Nanobody designs against a stress-response A/B barrel domain-containing protein

The target was a stress-response A/B barrel domain-containing protein from Bacteroidota: MAEEIKGIFIHHVYFWLAEPKNADHKQALIDGLKKLSSVSTIQRYHIGVPANTKRDVIDSSYSVSWILIFNNAADQDSYQVDPIHLQFVDECKHLWKRVQVYDSVDI

The starting nanobody, numbered sequentially rather than by an antibody scheme, was: EVQLVESGGGLVQPGRSLTLSCAASGFPVSRYIMGWYRQAPGKQRELVAAIRRDATGYADSVKGRFTISRDNAKNSIYLQMNSLRPEDTALYYCAAKEFGTIVDIYWGQGTQVTVSS

The predicted pose of the binder on its target:
């Protein structure tokens, strides 16, 4: 029986690289996200790429996915002002042309 | 028109305190990540402190000595700098960051802080 994940705040980020076929840029973004994962309010994270799945409802146009689990909205706010996060943005923002964010909480 | 105007810099002796102010116009500081950055000669600009809503963040080099605050009514942020050291000598910039599809950063012109015995 699957276990429901509750009592969390989920921060979903999808990146579209400015140069999607540039492997060095993709790796630089992934390396930046690995450093970013050290922010202390992050409970769990995932760095991913589009799965090889094909259906009309699947958007696989993004380059990299970044999913964070926090305990609450205040921890997400703290992440936003963390020096590690602000440095990540300053160093890496030139790598992407688009970001899409979805934030979600328990029902 | 977006403007950020810093003030409060000066020459101080080590161990003393200064308060920097940044008055913003053209946007409400409450809606942005507001921050203080500094740049010493020949060095890269570095984050000092940032604030968004009730959350604050500090560079390790200033934790416990510097405090960022925001006054929404005056549309301003402040940096209280205590126990100043010569290595805090830099041009201090106020910054406003808006995160959306494209990250926009607005900068002030800076205020000089010099810590010298």
């Amino acid at each position: 029986m699957a276990e429901e994940i509750k009592g969390i705040f989920i921060h979903h980020v999808y990146f579209w690289l400015a140069e999607p076929k540039n492997a060095d840029h993709k790796q630089a973004l992934i390396d930046g996200l690995k450093k970013l994962s050290s922010v202390s309010t992050i409970q769990r994270y995932h760095i991913g790429v589009p799965a090889n799945t094909k259906r009309d409802v699947i958007d696989s146009s993004y380059s990299v996915s970044w999913i964070l689990i926090f305990n609450n909205a205040a921890d997400q706010d703290s992440y936003q002002v963390d020096p590690i996060h602000l440095q990540f943005v300053d160093e890496c923002k030139h790598l992407w042309k688009r970001v899409q964010v979805y934030d979600s909480v328990d029902i | 028109e977006v403007q950020l105007v810093e003030s409060g810099g000066g020459l101080v002796q080590p161990g003393r305190s200064l308060t920097l102010s940044c008055a913003a116009s053209g946007f409400p500081v409450s809606r942005y990540i507001m921050g203080w950055y500094r740049q010493a000669p020949g060095k890269q600009r570095e984050l000092v402190a940032a604030i968004r809503r009730d959350a604050t963040g500090y560079a390790d080099s200033v934790k416990g000595r510097f405090t960022i605050s925001r006054d929404n009514a005056k549309n301003s942020i402040y940096l209280q700098m205590n126990s100043l050291r010569p290595e805090d000598t830099a041009l201090y910039y106020c910054a406003a960051k808006e995160f959306g599809t494209i990250v926009d950063i607005y900068w002030g012109q800076g205020t000089q802080v010099t810590v010298s015995s």

Every structure and binding outcome here was predicted from a modeled interface, not measured.

The first design changed binder glycine 57, in CDR2, to isoleucine. The glycine had grazed target Val81 and Pro83. Computationally, this binder bound far less favorably than the starting template. It could not be placed reliably on the target, possibly because a branched side chain needed more room than the site offered.

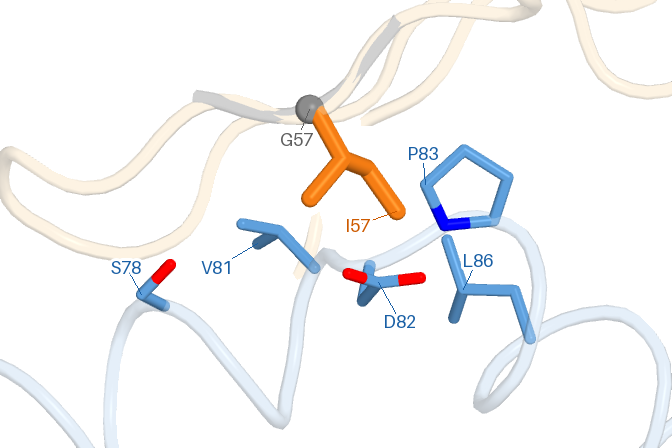
Glycine 57 to isoleucine is overlaid on the template's pose near target Val81 and Pro83, with the old residue gray, the new one orange and target residues blue. Dashes in these pictures mark polar contacts in a single prediction; some don't hold up in repeat predictions, and the text doesn't count them.

Arginine 52 to phenylalanine replaced a CDR2 residue that only brushed target Asp77, Gln80 and Val81. Predicted binding improved, and this became the template. Phe52 rested against target Asp77, although binder Phe99 lost contact with target His85. A rigid ring probably fitted this surface better than a flexible, charged chain.

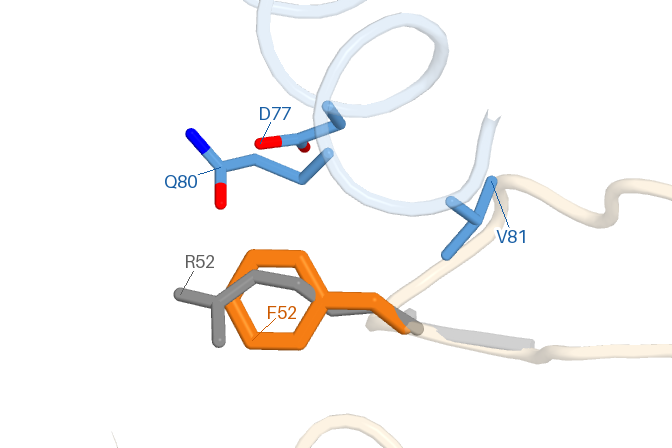
Arginine 52 to phenylalanine is shown with target Asp77, Gln80 and Val81.

The next design combined threonine 56 to methionine, glycine 57 to leucine and glycine 100 to methionine. The two CDR2 residues had lightly touched target Val81, and Gly100, in CDR3, target Val99. Versus the template, it was predicted to bind far worse. No reliable pose emerged. Bulk at 57 was again a suspect, though either methionine could have contributed.

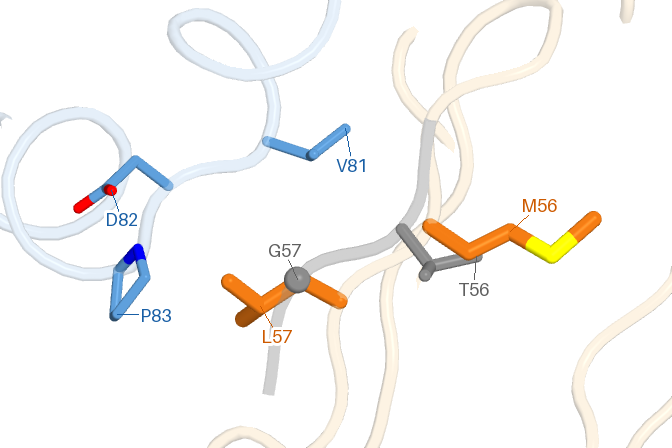
Glycine 57 to leucine and threonine 56 to methionine appear beside target Val81, Asp82 and Pro83.

Glycine 57 to serine came with two CDR3 edits, lysine 97 to leucine and threonine 101 to glutamate. Gly57 had grazed target Val81, binder Lys97 had contacted target Leu86 and formed a salt bridge with Asp90, and Thr101 had shared a backbone hydrogen bond with target Val99. The modeled binder compared favorably and became the template. Ser57 hydrogen-bonded to the backbone of target Val81, Leu97 lay against target Leu86 and Val89, and Glu101 made only faint contact. Binder Val103 shifted toward target Trp96 and Val99. The new hydrogen bond and nonpolar packing may have outweighed the lost salt bridge, but no edit was isolated.

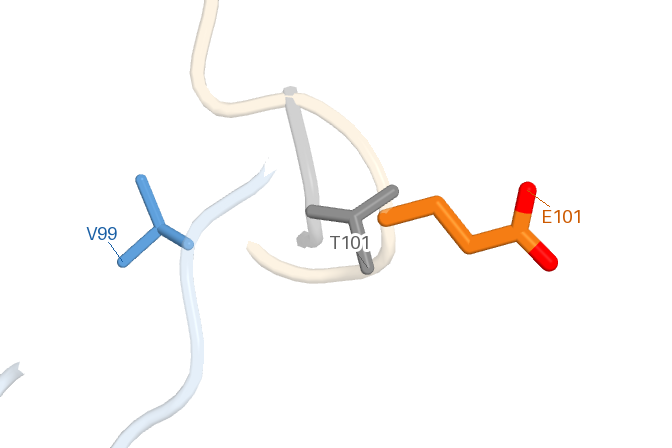
Threonine 101 to glutamate is shown with target Val99.

Isoleucine 51 to threonine, arginine 53 to tryptophan and serine 57 to tyrosine followed together in CDR2. Ile51 had skimmed target Val81, Ser57 had bonded to that residue's backbone, and Arg53 had formed a salt bridge with target Asp77. Predicted binding got much worse. Thr51 remained peripheral, Trp53 hardly reached target Asp77, and Tyr57 leaned on target Val81 and Pro83 without the hydrogen bond. Losing both polar interactions plausibly cost more than the tyrosine returned.

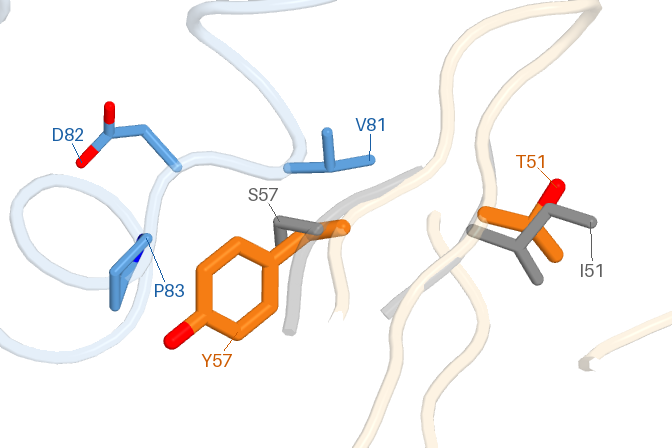
Serine 57 to tyrosine and isoleucine 51 to threonine appear beside target Val81, Asp82 and Pro83.

Isoleucine 33 to valine shortened a CDR1 side chain resting on target Gln80. Versus the template, it was expected to bind about equally well, and it was not kept. Valine held the same contact, so the extra carbon seemed dispensable.

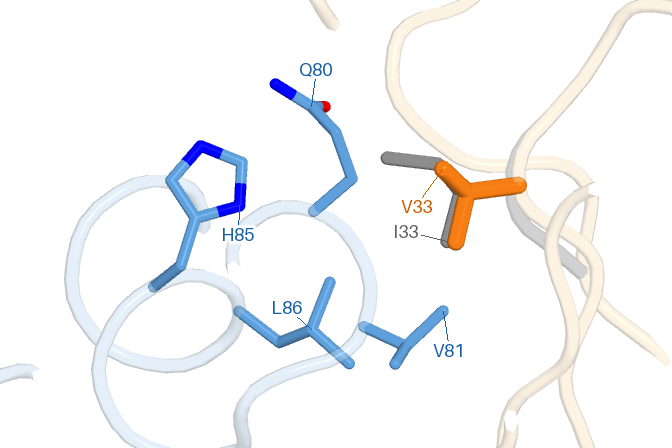
Isoleucine 33 to valine is shown with target Gln80, Val81, His85 and Leu86.

Phenylalanine 52 to histidine altered the ring that now lay against target Asp77 and Gln80. Computationally, this binder bound less favorably than the template. His52 kept both neighbors, but binder Asp104 lost its salt bridge to target Lys93, and binder Ile105 left target Val89. The local contacts did not explain the decline, though a smaller, more polar ring may have seated the binder differently.

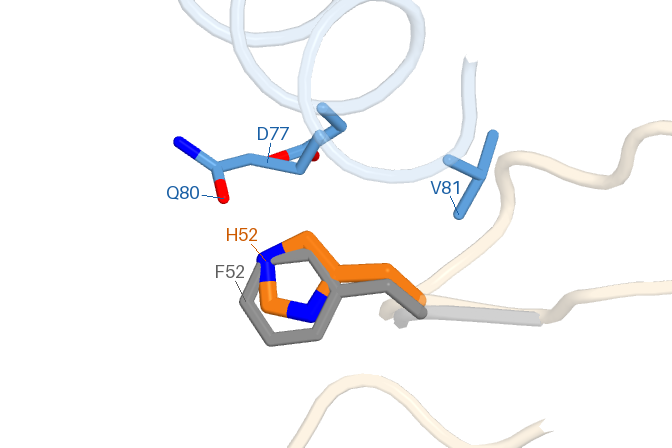
Phenylalanine 52 to histidine appears beside target Asp77, Gln80 and Val81.

Another design joined serine 57 to glycine with valine 103 to isoleucine, aspartate 104 to arginine and isoleucine 105 to threonine. Ser57 had bonded to target Val81. In CDR3, Val103 had touched target Trp96 and Val99, Asp104 had paired with target Lys93, and Ile105 had covered target Val89, Asp90 and Lys93. Predicted binding got better, making this the template. Ile103 nestled against target Val89, Lys93 and Trp96, and Thr105 hydrogen-bonded to that lysine, while Gly57 lacked the serine's bond and Arg104 had no lasting partner. Binder Phe99 regained target His85 and Val89, and binder Glu101 formed a salt bridge with target Arg98. The gain probably reflected CDR3 settling as a whole.

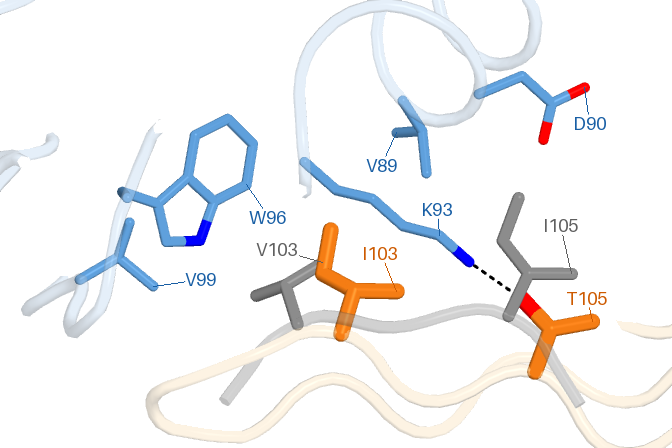
Valine 103 to isoleucine and isoleucine 105 to threonine are shown with target Val89, Lys93 and Trp96.

Isoleucine 103 to valine then trimmed the residue touching target Val89, Lys93 and Trp96. Versus the template, modeled binding was about equal, and isoleucine stayed. Valine lost the tryptophan contact, suggesting that this contributed little.

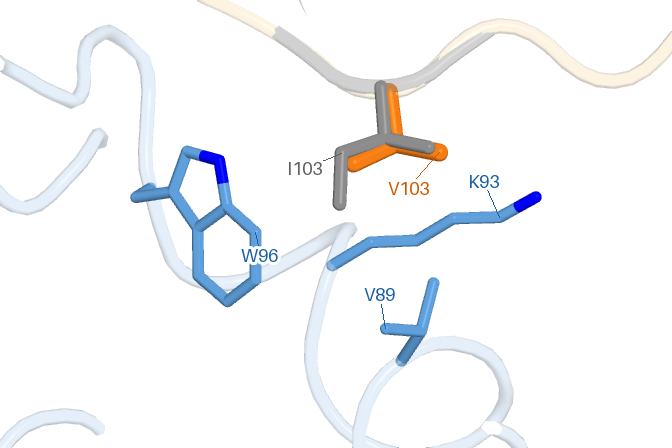
Isoleucine 103 to valine appears beside target Val89, Lys93 and Trp96.

Glycine 57 to serine, leucine 97 to valine, glutamate 101 to arginine and isoleucine 103 to valine were tried together. Gly57 had brushed target Val81, and Leu97 target Leu86 and Val89. Glu101 had engaged target Arg98 and Val99, and Ile103 the patch around target Trp96. The computed binding compared unfavorably with the template's. Ser57 recovered its hydrogen bond and Val103 held the patch, but binder Val97 had no stable contact. Arg101 kept only the backbone bond to target Val99, and binder Ile102 left target Lys97. Repulsion from target Arg98 was a plausible cause, inseparable here from the other edits.

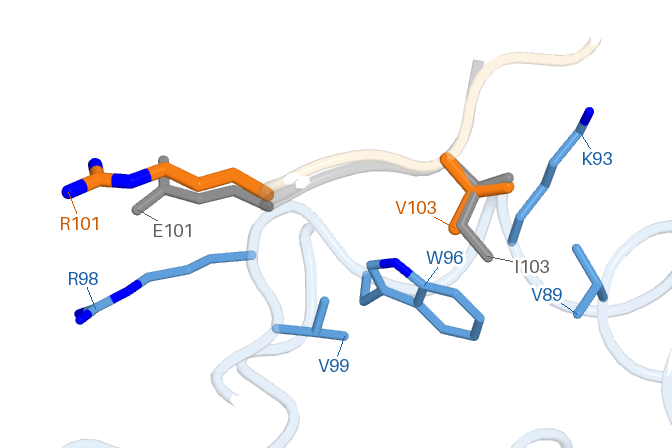
Glutamate 101 to arginine and isoleucine 103 to valine are shown with target Trp96, Arg98 and Val99.

The next design carried isoleucine 33 to leucine, arginine 53 to asparagine, alanine 59 to tyrosine and isoleucine 103 to proline. The old residues had met, respectively, target Gln80, Asp77, Pro83 (faintly) and the Trp96 patch. Predicted binding got worse. Leu33 added target Val81 and Leu86, Tyr59 stayed marginal and Pro103 kept the patch, while Asn53 traded the salt bridge for a hydrogen bond. CDR3 lost interactions with target His85, Arg98 and Lys93. The missing charge, or proline constraining the loop, may have been responsible.

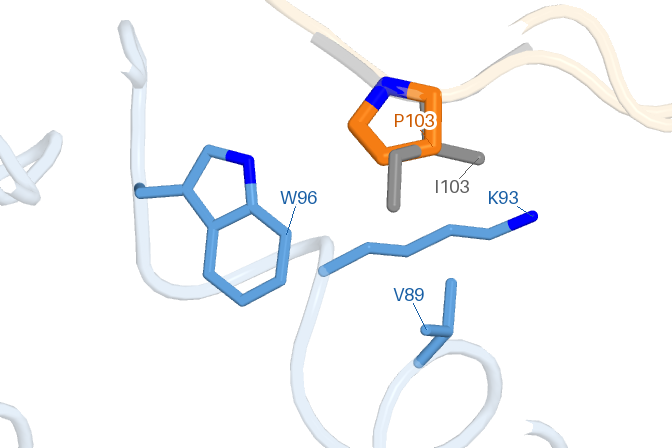
Isoleucine 103 to proline appears beside target Val89, Lys93 and Trp96.

Threonine 105 to isoleucine replaced the hydrogen-bonding partner of target Lys93. Versus the template, it was predicted to bind about as well, and threonine stayed. Isoleucine lay against the same lysine, so packing apparently substituted for the bond.

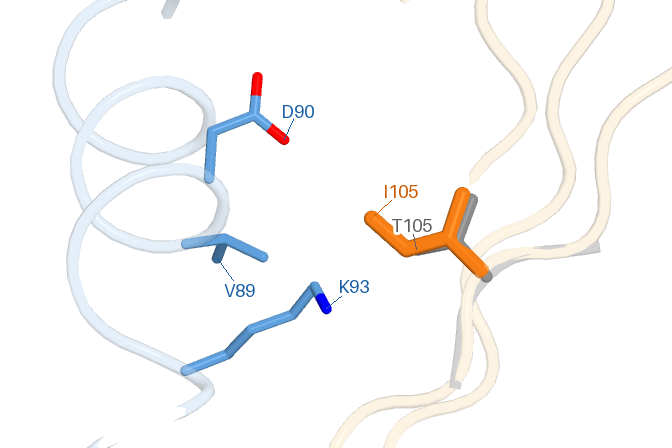
Threonine 105 to isoleucine is shown with target Val89, Asp90 and Lys93.

Arginine 104 to leucine changed a CDR3 residue with no persistent target contact. Computationally, this binder bound less favorably than the template. Leucine found no partner either. Binder Ile103 gained target Val99, but binder Phe99 lost target His85 and Val89, and binder Ile102 lost target Lys97. Position 104 may therefore have influenced the loop's shape.

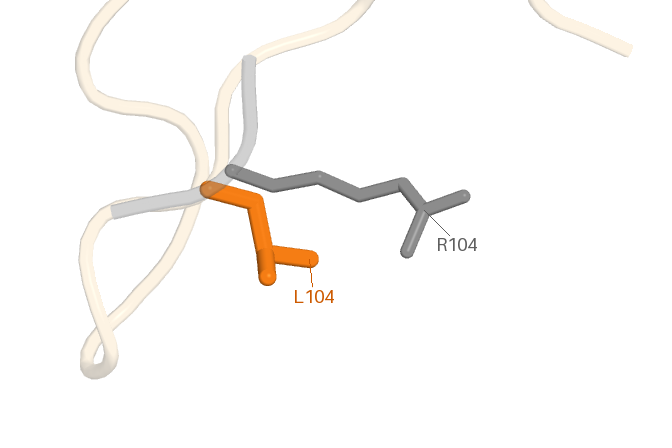
Arginine 104 to leucine appears with no target residue close enough to draw.

Tyrosine 58 to lysine altered a CDR2 residue that grazed target Pro83. Predicted binding stayed about where it was, and the template stood. Lysine made equally little contact, probably explaining the tolerance.

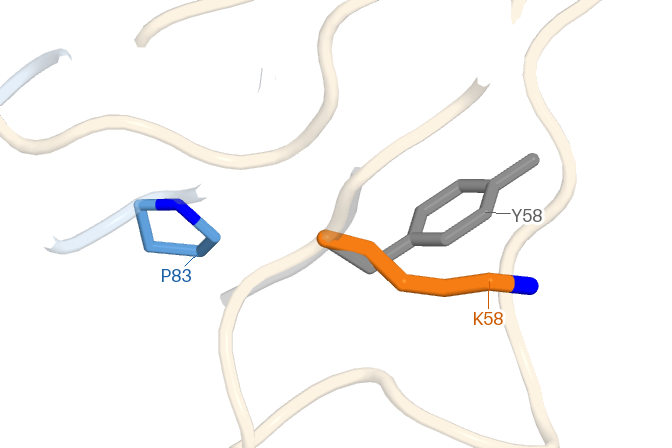
Tyrosine 58 to lysine is shown with target Pro83.

Glutamate 101 to serine replaced the residue paired with target Arg98 and backbone-bonded to target Val99. Versus the template, expected binding was about equal, and glutamate stayed. Serine kept the backbone bond and still lay against the arginine, so the salt bridge appeared optional.

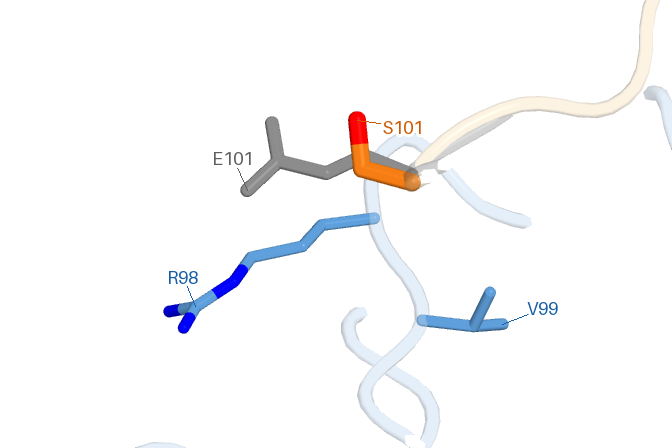
Glutamate 101 to serine appears beside target Arg98 and Val99.

Isoleucine 51 to valine shortened a CDR2 residue that skimmed target Val81. The modeled binder bound comparably to the template and was not adopted. Valine was just as peripheral, so there was probably little to lose.

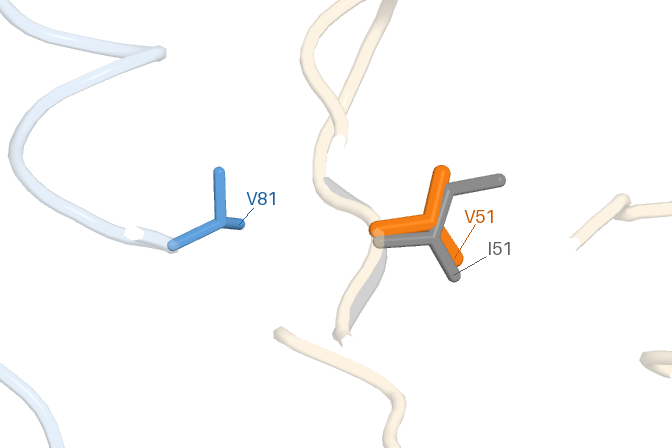
Isoleucine 51 to valine is shown with target Val81.

The best design was the eighth, predicted to bind far better than the start, from which it differed by Phe52, Leu97, Glu101, Ile103, Arg104 and Thr105: EVQLVESGGGLVQPGRSLTLSCAASGFPVSRYIMGWYRQAPGKQRELVAAIFRDATGYADSVKGRFTISRDNAKNSIYLQMNSLRPEDTALYYCAALEFGEIIRTYWGQGTQVTVSS

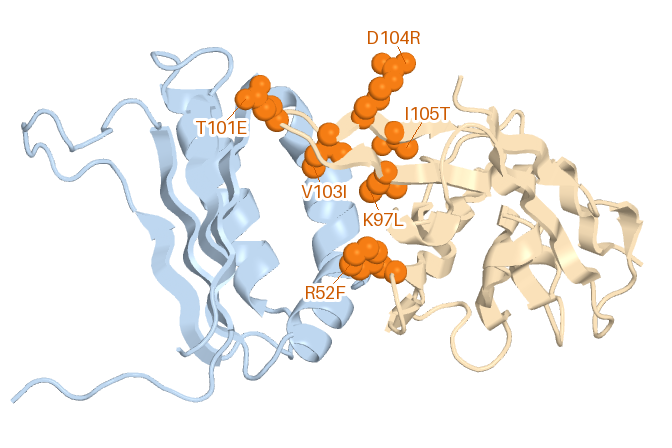
The final complex shows the target in pale blue and the binder in pale orange, with side chains that differ from the start as orange spheres.

Along the target's Asp77 to Leu86 stretch, the predictions favored phenylalanine at binder position 52 over arginine or histidine, and isoleucine or valine at 33, with binder Leu47, Ala50 and Ala55 supplying further contacts. They also favored keeping Arg53 opposite target Asp77, though it was only replaced alongside other edits. Position 57 suited glycine or serine, and every design with a large residue there was predicted to bind far worse.

In CDR3, the predictions favored Phe99 seated on target His85 and Val89, a backbone bond from glutamate or serine at 101 to target Val99, and Ile102 against target Lys97. Isoleucine or valine served at 103, and threonine or isoleucine at 105, both facing target Lys93. The models argued against leucine in place of Arg104 and, less certainly because the edits were combined, against valine at 97, arginine at 101 and proline at 103.